Fitting a nanobody to a charged helical surface

A surface rich in charged side chains poses an awkward problem for a binder. Water solvates those charges well, so covering them carries a cost that new interactions must repay. The target here, a four helix bundle protein from the Bacteroidota/Chlorobiota group, presents such a site, with an acidic stretch of helix beside a largely basic one and hydrophobic residues scattered among the charges.

The target sequence is: MIKSFKDLDIYQESYALAMEIFRETRQFPKEETFSLTSQIVRASRSVAANISEGWSKRQYEQIFKQQLVNALGSNGEIETWLDFAVDCNYLSKEVHGQLREKNEIVGKKINRLHQNWKNYGK

The binder is a nanobody of 115 residues, which starts as: QLQLVESGGGLVQAGGSMRLSCAASRNIDLYEMGWHRQAPGKQRELVAKIGDVVIKYADSVKGRFTISRDNTKNTVYLQMNSLKVEDTAVYYCAAIDPGDYKGYWGQGTQVTVSS

Predicted complex (target, then binder):
Amino acid sequence: MIKSFKDLDIYQESYALAMEIFRETRQFPKEETFSLTSQIVRASRSVAANISEGWSKRQYEQIFKQQLVNALGSNGEIETWLDFAVDCNYLSKEVHGQLREKNEIVGKKINRLHQNWKNYGK
Amino acid sequence: QLQLVESGGGLVQAGGSMRLSCAASRNIDLYEMGWHRQAPGKQRELVAKIGDVVIKYADSVKGRFTISRDNTKNTVYLQMNSLKVEDTAVYYCAAIDPGDYKGYWGQGTQVTVSS
Repeated sequence: MIKSFKDLDIYQESYALAMEIFRETRQFPKEETFSLTSQIVRASRSVAANISEGWSKRQYEQIFKQQLVNALGSNGEIETWLDFAVDCNYLSKEVHGQLREKNEIVGKKINRLHQNWKNYGK
Repeated sequence: QLQLVESGGGLVQAGGSMRLSCAASRNIDLYEMGWHRQAPGKQRELVAKIGDVVIKYADSVKGRFTISRDNTKNTVYLQMNSLKVEDTAVYYCAAIDPGDYKGYWGQGTQVTVSS
């Protein structure tokens, strides 16, 4: 069923979320280009990147789990940046809620993977 | 351990419709669910899958088949319309746990489409 990291739903979902976030940042003020915009775009892409890097190293359980911790860290950053964006009126409450929910689902799945991953000597 | 039981298969004439059901033995929240099929002499192939964000169909069934889920009933459905003889196969329910990416399969249900 899983042949590469691209088959992982956490990869597909974090990638899609990063693209939605990128699209929303196009309406952010230019003053944010090197601040809030750059931070949320970086954090959202980092979730997917850490998943793919970690999956490539999954035979080494502790290395894989560290990559998942890094992904969870970036996942948490996204929540903070989304809160700033809505509080600054760059996002509607509706869009903020939708993005926050998707980010939360991704985080729950990454955490579940981190908690349960075992290398069975493969 | 997650168990999956398919039902709803049988004999149907070409052009007809059929709905398959897959009952899961436990909560399927966060699972990626799917349907695969295996025709005689062929390899098992993905028919449709449904996650929290993405639904995907094989090209051969797009527009004719619809996957859905009801998490309150721990059940996944495959609505098959405009059936063709080449849709004849054993249909398997599949689930993938995001906690370890292990796959689970049902026993399968036969779908036979007669001309």

All structures and binding outcomes described here are computed predictions, and none has been measured in an experiment. Residues are numbered sequentially along each chain, without an antibody numbering scheme. Every swap is made in the binder, whose three binding loops are CDR1, CDR2 and CDR3. Each variant is compared with the baseline, meaning the best design so far.

The first variant combines K49F in CDR2 with P98Q in CDR3 and is predicted to be strongly deleterious. In the baseline, K49 only grazes target D7 and Q12, while P98 rests against target K109. The variant cannot be placed reliably on the target, so its contacts are unknown. Proline restricts the backbone, and losing it may loosen CDR3, although either swap could be responsible.

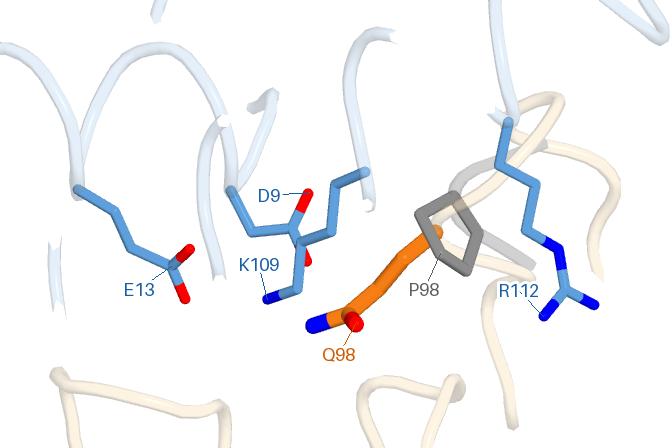
P98Q is laid onto the baseline pose, with the old side chain gray, the new one orange, and target D9, E13, K109 and R112 blue. Dashes in these pictures mark polar contacts in a single prediction; the text goes by what most predictions agree on, which may be fewer bonds.

Pairing L30R in CDR1 with D100I in CDR3 is expected to reduce affinity sharply. L30 originally lies against target K109, and D100 makes only glancing contact with target L113 and W117. No dependable binding geometry emerges. Leucine can use the hydrocarbon stem of a lysine as a packing surface, whereas arginine may be repelled by its charged tip.

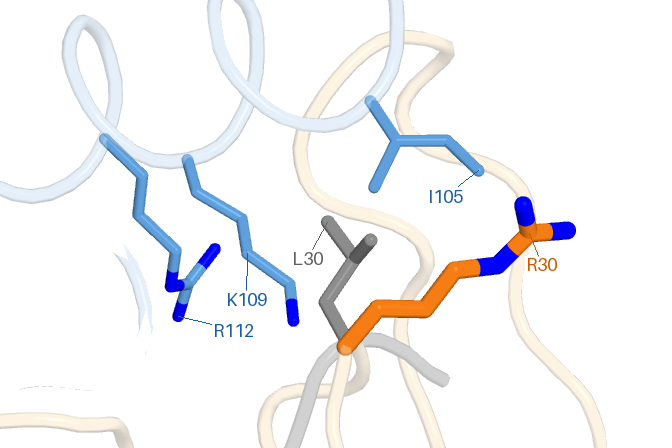
L30R is shown with target I105, K109 and R112.

P98W with Y104M, both in CDR3, is predicted to be highly deleterious. Y104 has little contact to lose, merely brushing target M1, but P98W puts a bulky indole where a compact ring meets target K109. Crowding is plausible, though the modelled complex is too uncertain to show it. The starting design remains the baseline.

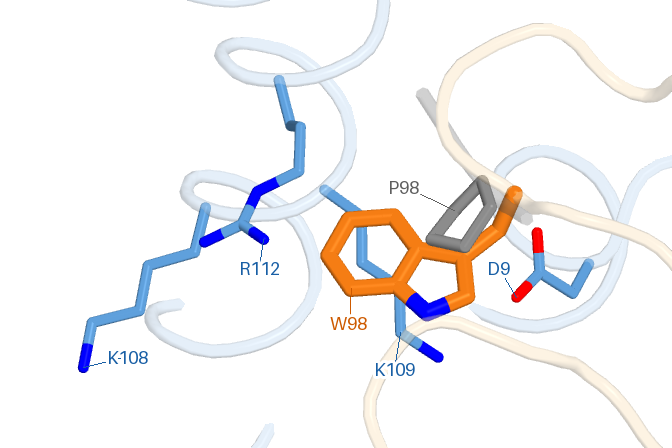
P98W is shown with target D9, K108, K109 and R112.

D52F in CDR2 together with Y101P in CDR3 is predicted to be beneficial. D52 forms a salt bridge with target K109 but also sits near the like charge of target E13. F52 gives up both interactions, packs against target E101, K102 and I105, and hydrogen bonds to E13 through its backbone. Meanwhile, binder Y101 loses its hydrogen bonds and its seat among target I2, L8, D9, I10, W55 and L113, and the proline packs only against target Y120. The gain at position 52 probably outweighs a loss at 101, but the two are not tested separately. Both swaps enter the baseline.

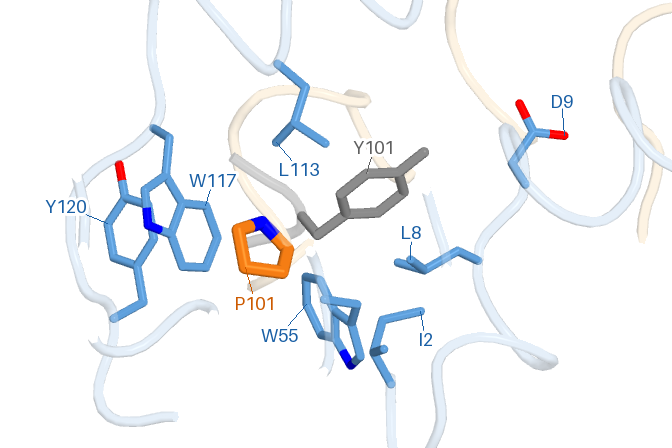
Y101P is shown with target I2, L8, D9, W55, L113 and Y120.

The combination of E32D, G51Y, F52S and P101V is expected to reduce affinity greatly, and it yields no trustworthy complex. Serine removes the ring that covers target E101, K102 and I105, while aspartate at 32 retains a negative charge near target D9. Tyrosine also demands room where G51 just reaches target D9 and E13. Any of these could contribute.

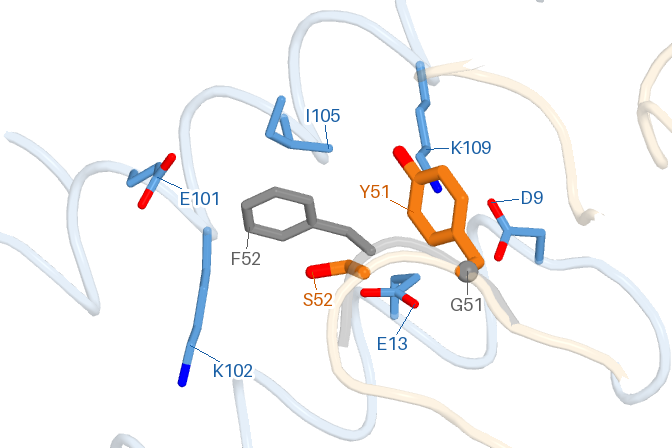
G51Y and F52S are laid onto the baseline pose near target D9, E13, E101, K102 and I105.

A variant carrying L30D, E32T, G99F and D100Y is predicted to be strongly deleterious. The binder shifts on the target. L30, which lies against target I105, K108, K109 and R112, gives way to an aspartate that forms a salt bridge with R112. T32 hydrogen bonds to target D9 and K109, and F99 and Y100 reach target L113 and Y120, respectively, but P98 leaves target K109. The new contacts apparently fail to repay the lost packing, perhaps because exposed polar groups are already well served by water.

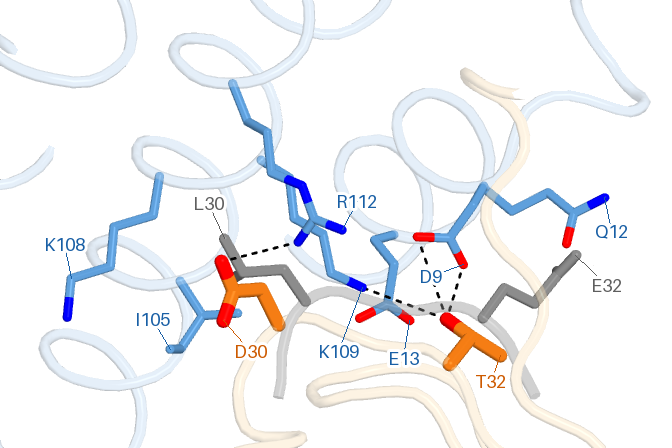
L30D and E32T are shown with target D9, I105, K108, K109 and R112.

Swapping in E32K, G51R, D97T and P98Y is expected to reduce affinity severely. In the baseline, D97 forms a salt bridge with target R112, and P98 sits against target K109 and R112. The variant removes both side chains and has no well-defined placement. Lysine at 32 might complement target D9, but any such benefit does not rescue the combination.

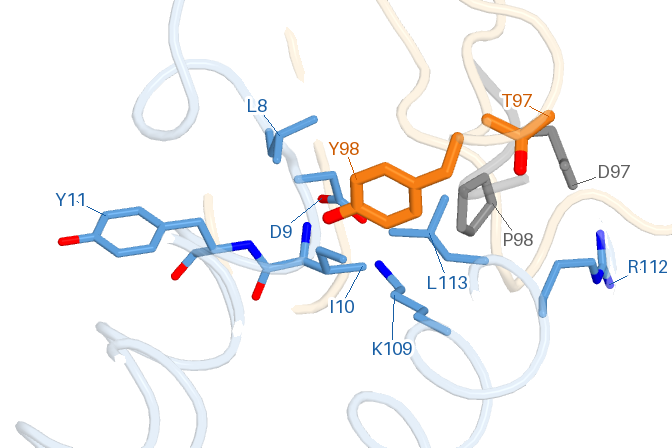
P98Y and D97T are laid onto the baseline pose near target D9, K109, R112 and L113.

G51Y with G99F is predicted to be highly deleterious. Both glycines make only faint contact, G51 with target D9 and E13, and G99 with target R112, L113, N116 and Y120. The variant's own contacts cannot be assigned. Glycine fits tight spaces and permits unusual backbone angles, so at least one of these positions may need that small size or freedom.

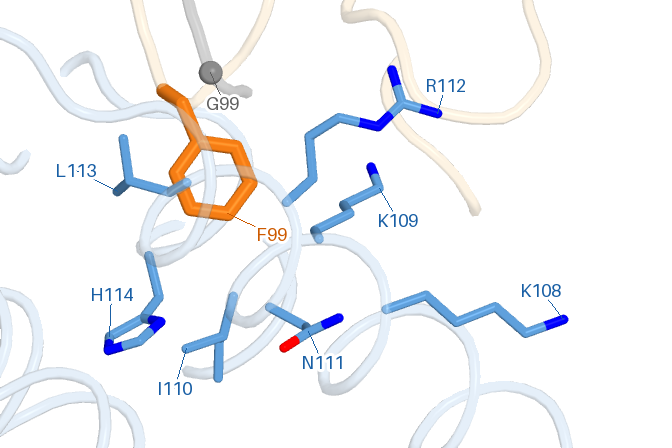
G99F is laid onto the baseline pose near target K109, R112 and L113.

E32G with D97W is predicted to be deleterious, though less so than the preceding variant. Glycine removes the acid beside target D9 along with most of the contact there. Tryptophan packs against target R112 but cannot replace the salt bridge of D97, and P98 loses its own contact with that arginine. Charge pairing at R112 thus seems more useful than aromatic bulk, although the glycine may share the blame.

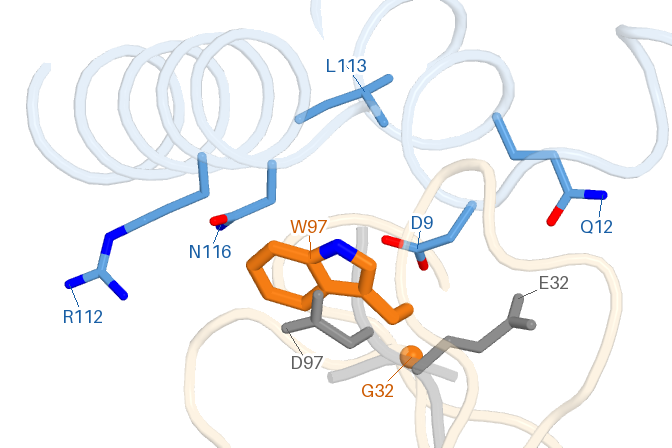
D97W and E32G are shown with target D9, Q12, R112 and L113.

Together, V54I, I96L, D97N and P101D are expected to reduce affinity sharply. Baseline V54 lies against target Q12 and E13 and makes a backbone hydrogen bond to E13, while I96 has no consistent partner. The variant gives no reliable structure to inspect. Its first two swaps are conservative, so suspicion falls more naturally on neutralizing the partner of target R112 or replacing the proline beside target Y120.

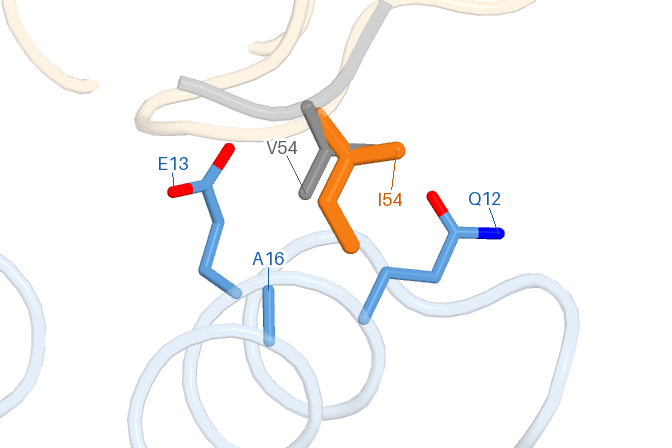
V54I is laid onto the baseline pose near target Q12, E13 and A16.

L30R with K56N is predicted to be strongly deleterious, and the binder's position becomes uncertain. K56 only skims target Q12, whereas L30 nestles among target I105, K108, K109 and R112. Arginine at 30 has now fared badly with two different companions, which supports the inference that this basic patch disfavors another positive charge.

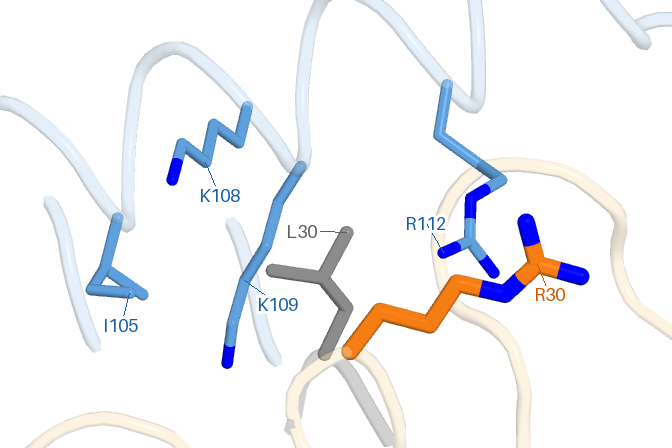
L30R is laid onto the baseline pose near target I105, K108, K109 and R112.

The set L30E, E32N, F52Y and V53N is expected to reduce affinity greatly. It puts polar groups in place of the leucine beside target I105 and the valine against target K102, while position 52 keeps its ring. Lost hydrophobic packing is a reasonable explanation, but four swaps and an unresolved complex allow no verdict on any single one.

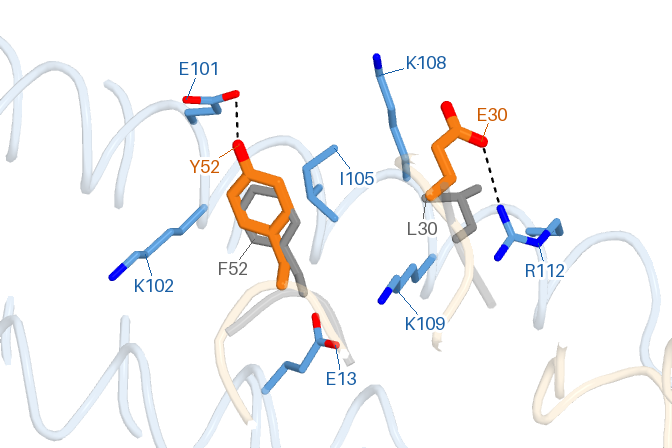
F52Y and L30E are shown with target E101, K102, I105, K108, K109 and R112.

K49P, F52M, K56R and D100N are jointly predicted to be highly deleterious. Of the original residues, only F52 has substantial contact, with target E13, E101, K102 and I105. Flexible methionine may replace its flat ring poorly, and proline at 49 may distort the strand entering CDR2. Without a credible binding geometry, both ideas remain conjecture.

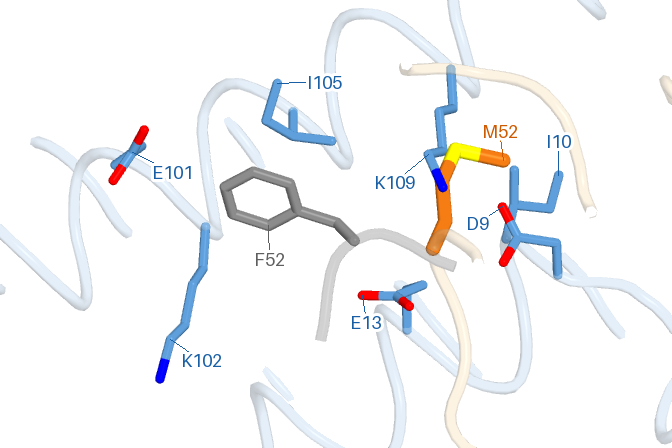
F52M is laid onto the baseline pose near target E13, E101, K102 and I105.

Combining K56N with G99Y is expected to reduce affinity severely. Neither original residue does more than brush the target, and the variant cannot be positioned with confidence, so contacts do not explain the result. It does agree with the earlier variants that put an aromatic ring at position 99.

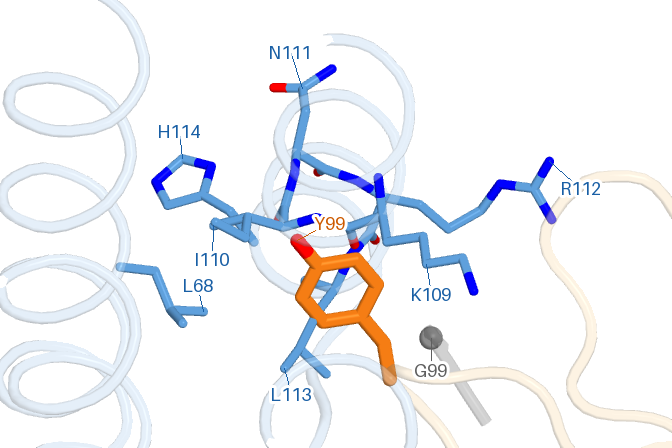
G99Y is laid onto the baseline pose near target K109, R112, L113 and H114.

G51R with P98Q is predicted to be strongly deleterious. Arginine might seem suited to the nearby target acids D9 and E13, but it needs far more space than glycine. Glutamine also removes the proline against target K109 and R112. No convincing complex distinguishes these effects, and the baseline is still the design carrying D52F and Y101P.

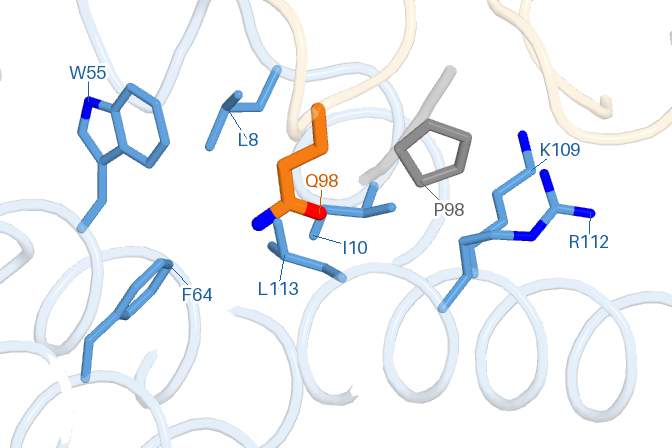
P98Q is laid onto the baseline pose near target L8, I10, K109, R112 and L113.

A variant with E32S, F52D, V53I and P101Y is expected to enhance affinity. S32 keeps contact with target D9 without bringing a like charge. I53 retains the backbone hydrogen bond to target E13 and the contact with target K102, and adds packing against E13. The other two swaps restore starting residues: Y101 regains its hydrogen bonds and its hydrophobic surroundings, and D52 regains both its salt bridge to target K109 and its proximity to E13. Binder K49 also gains a hydrogen bond to target Q12.

This variant becomes the baseline. It differs from the start only by E32S and V53I, yet surpasses a design that already improves on the start, so that pair is predicted to be beneficial as a unit.

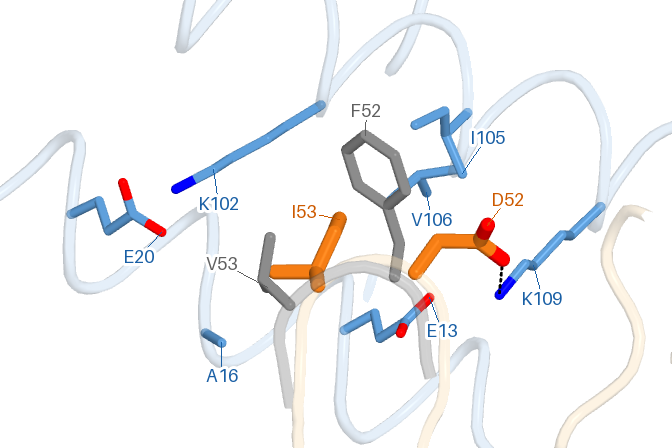
F52D and V53I are shown with target E13, A16, K102, I105 and K109.

D52N with G99F is predicted to be strongly deleterious. Asparagine keeps the packing against target I105 and K109 but trades the salt bridge for a hydrogen bond. F99 gains contact with target K109, R112 and L113, while binder S32, I96 and P98 lose their packing against target D9, M1 and K109, respectively. Since an earlier baseline manages without a charge at 52, the likelier culprit is the ring at 99, which may displace its neighbors.

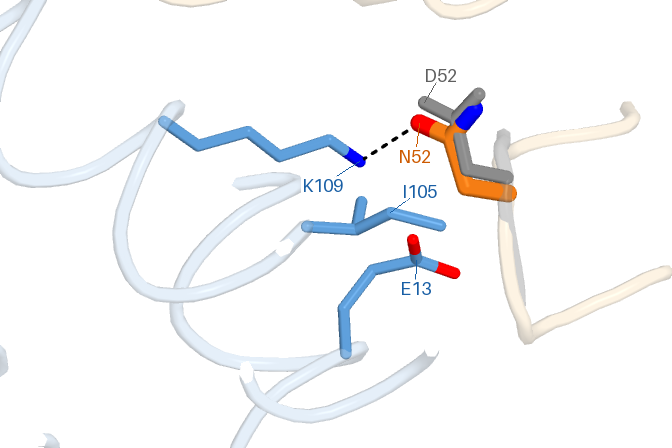
D52N is shown with target E13, I105 and K109.

D29I with D52Y is expected to enhance affinity. D29 scarcely reaches target R112, whereas I29 packs against target I105, as L30 now does too. Y52 gives up the salt bridge to target K109 but removes the acid near target E13, covers target E101, K102 and I105, and hydrogen bonds to E101. Binder I53 and V54 gain packing against target L17 and Q12, respectively. In exchange, I96 leaves target M1, and Y101 loses a hydrogen bond to target D9 and its packing against target I10. Better burial of I105 plausibly explains the gain, though neither swap is isolated. Both are kept.

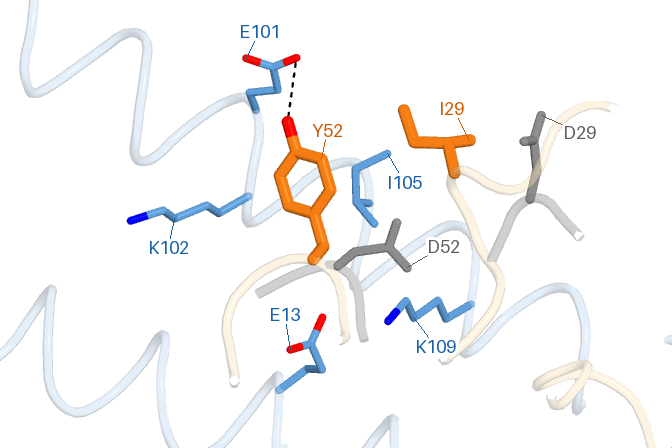
D52Y and D29I are shown with target E13, E101, K102, I105 and K109.

This last variant is the best of the series. It differs from the start by D29I, E32S, D52Y and V53I, has a confidently modelled interface, and is expected to enhance affinity greatly over the starting design.

Its sequence is: QLQLVESGGGLVQAGGSMRLSCAASRNIILYSMGWHRQAPGKQRELVAKIGYIVIKYADSVKGRFTISRDNTKNTVYLQMNSLKVEDTAVYYCAAIDPGDYKGYWGQGTQVTVSS

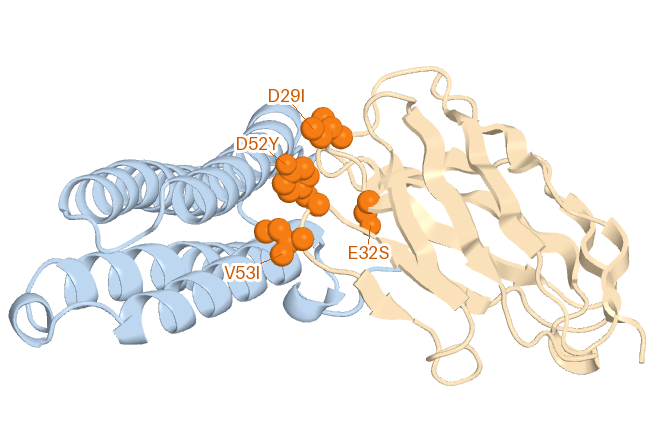
The whole final complex is shown with the target pale blue, the binder pale orange, and side chains that differ from the start as orange spheres.

For this target, the predictions favor hydrophobic packing supported by a few well-placed polar groups. Aliphatic side chains at binder positions 29 and 30 and an aromatic ring at 52 cover target I105 and neighboring lysines, with tyrosine also offering a hydrogen bond to target E101. Branched hydrophobic residues at 53 and 54 extend the packing, while the backbone from 52 to 54 hydrogen bonds to target E13. A small neutral residue such as serine suits position 32 beside target D9, and K49 supplies a hydrogen bond to target Q12. In CDR3, the favored residues are aspartate at 97 to pair with target R112, proline at 98 against target K109 and R112, and tyrosine at 101 against target I2, L8 and L113, although one improved design does without that tyrosine.

The predictions disfavor charged residues at 30, bulky replacements for the glycines at 51 and 99, and loss of D97 or P98. Because every variant combines several swaps, these cautions rest on recurring patterns and are less certain for any one swap alone.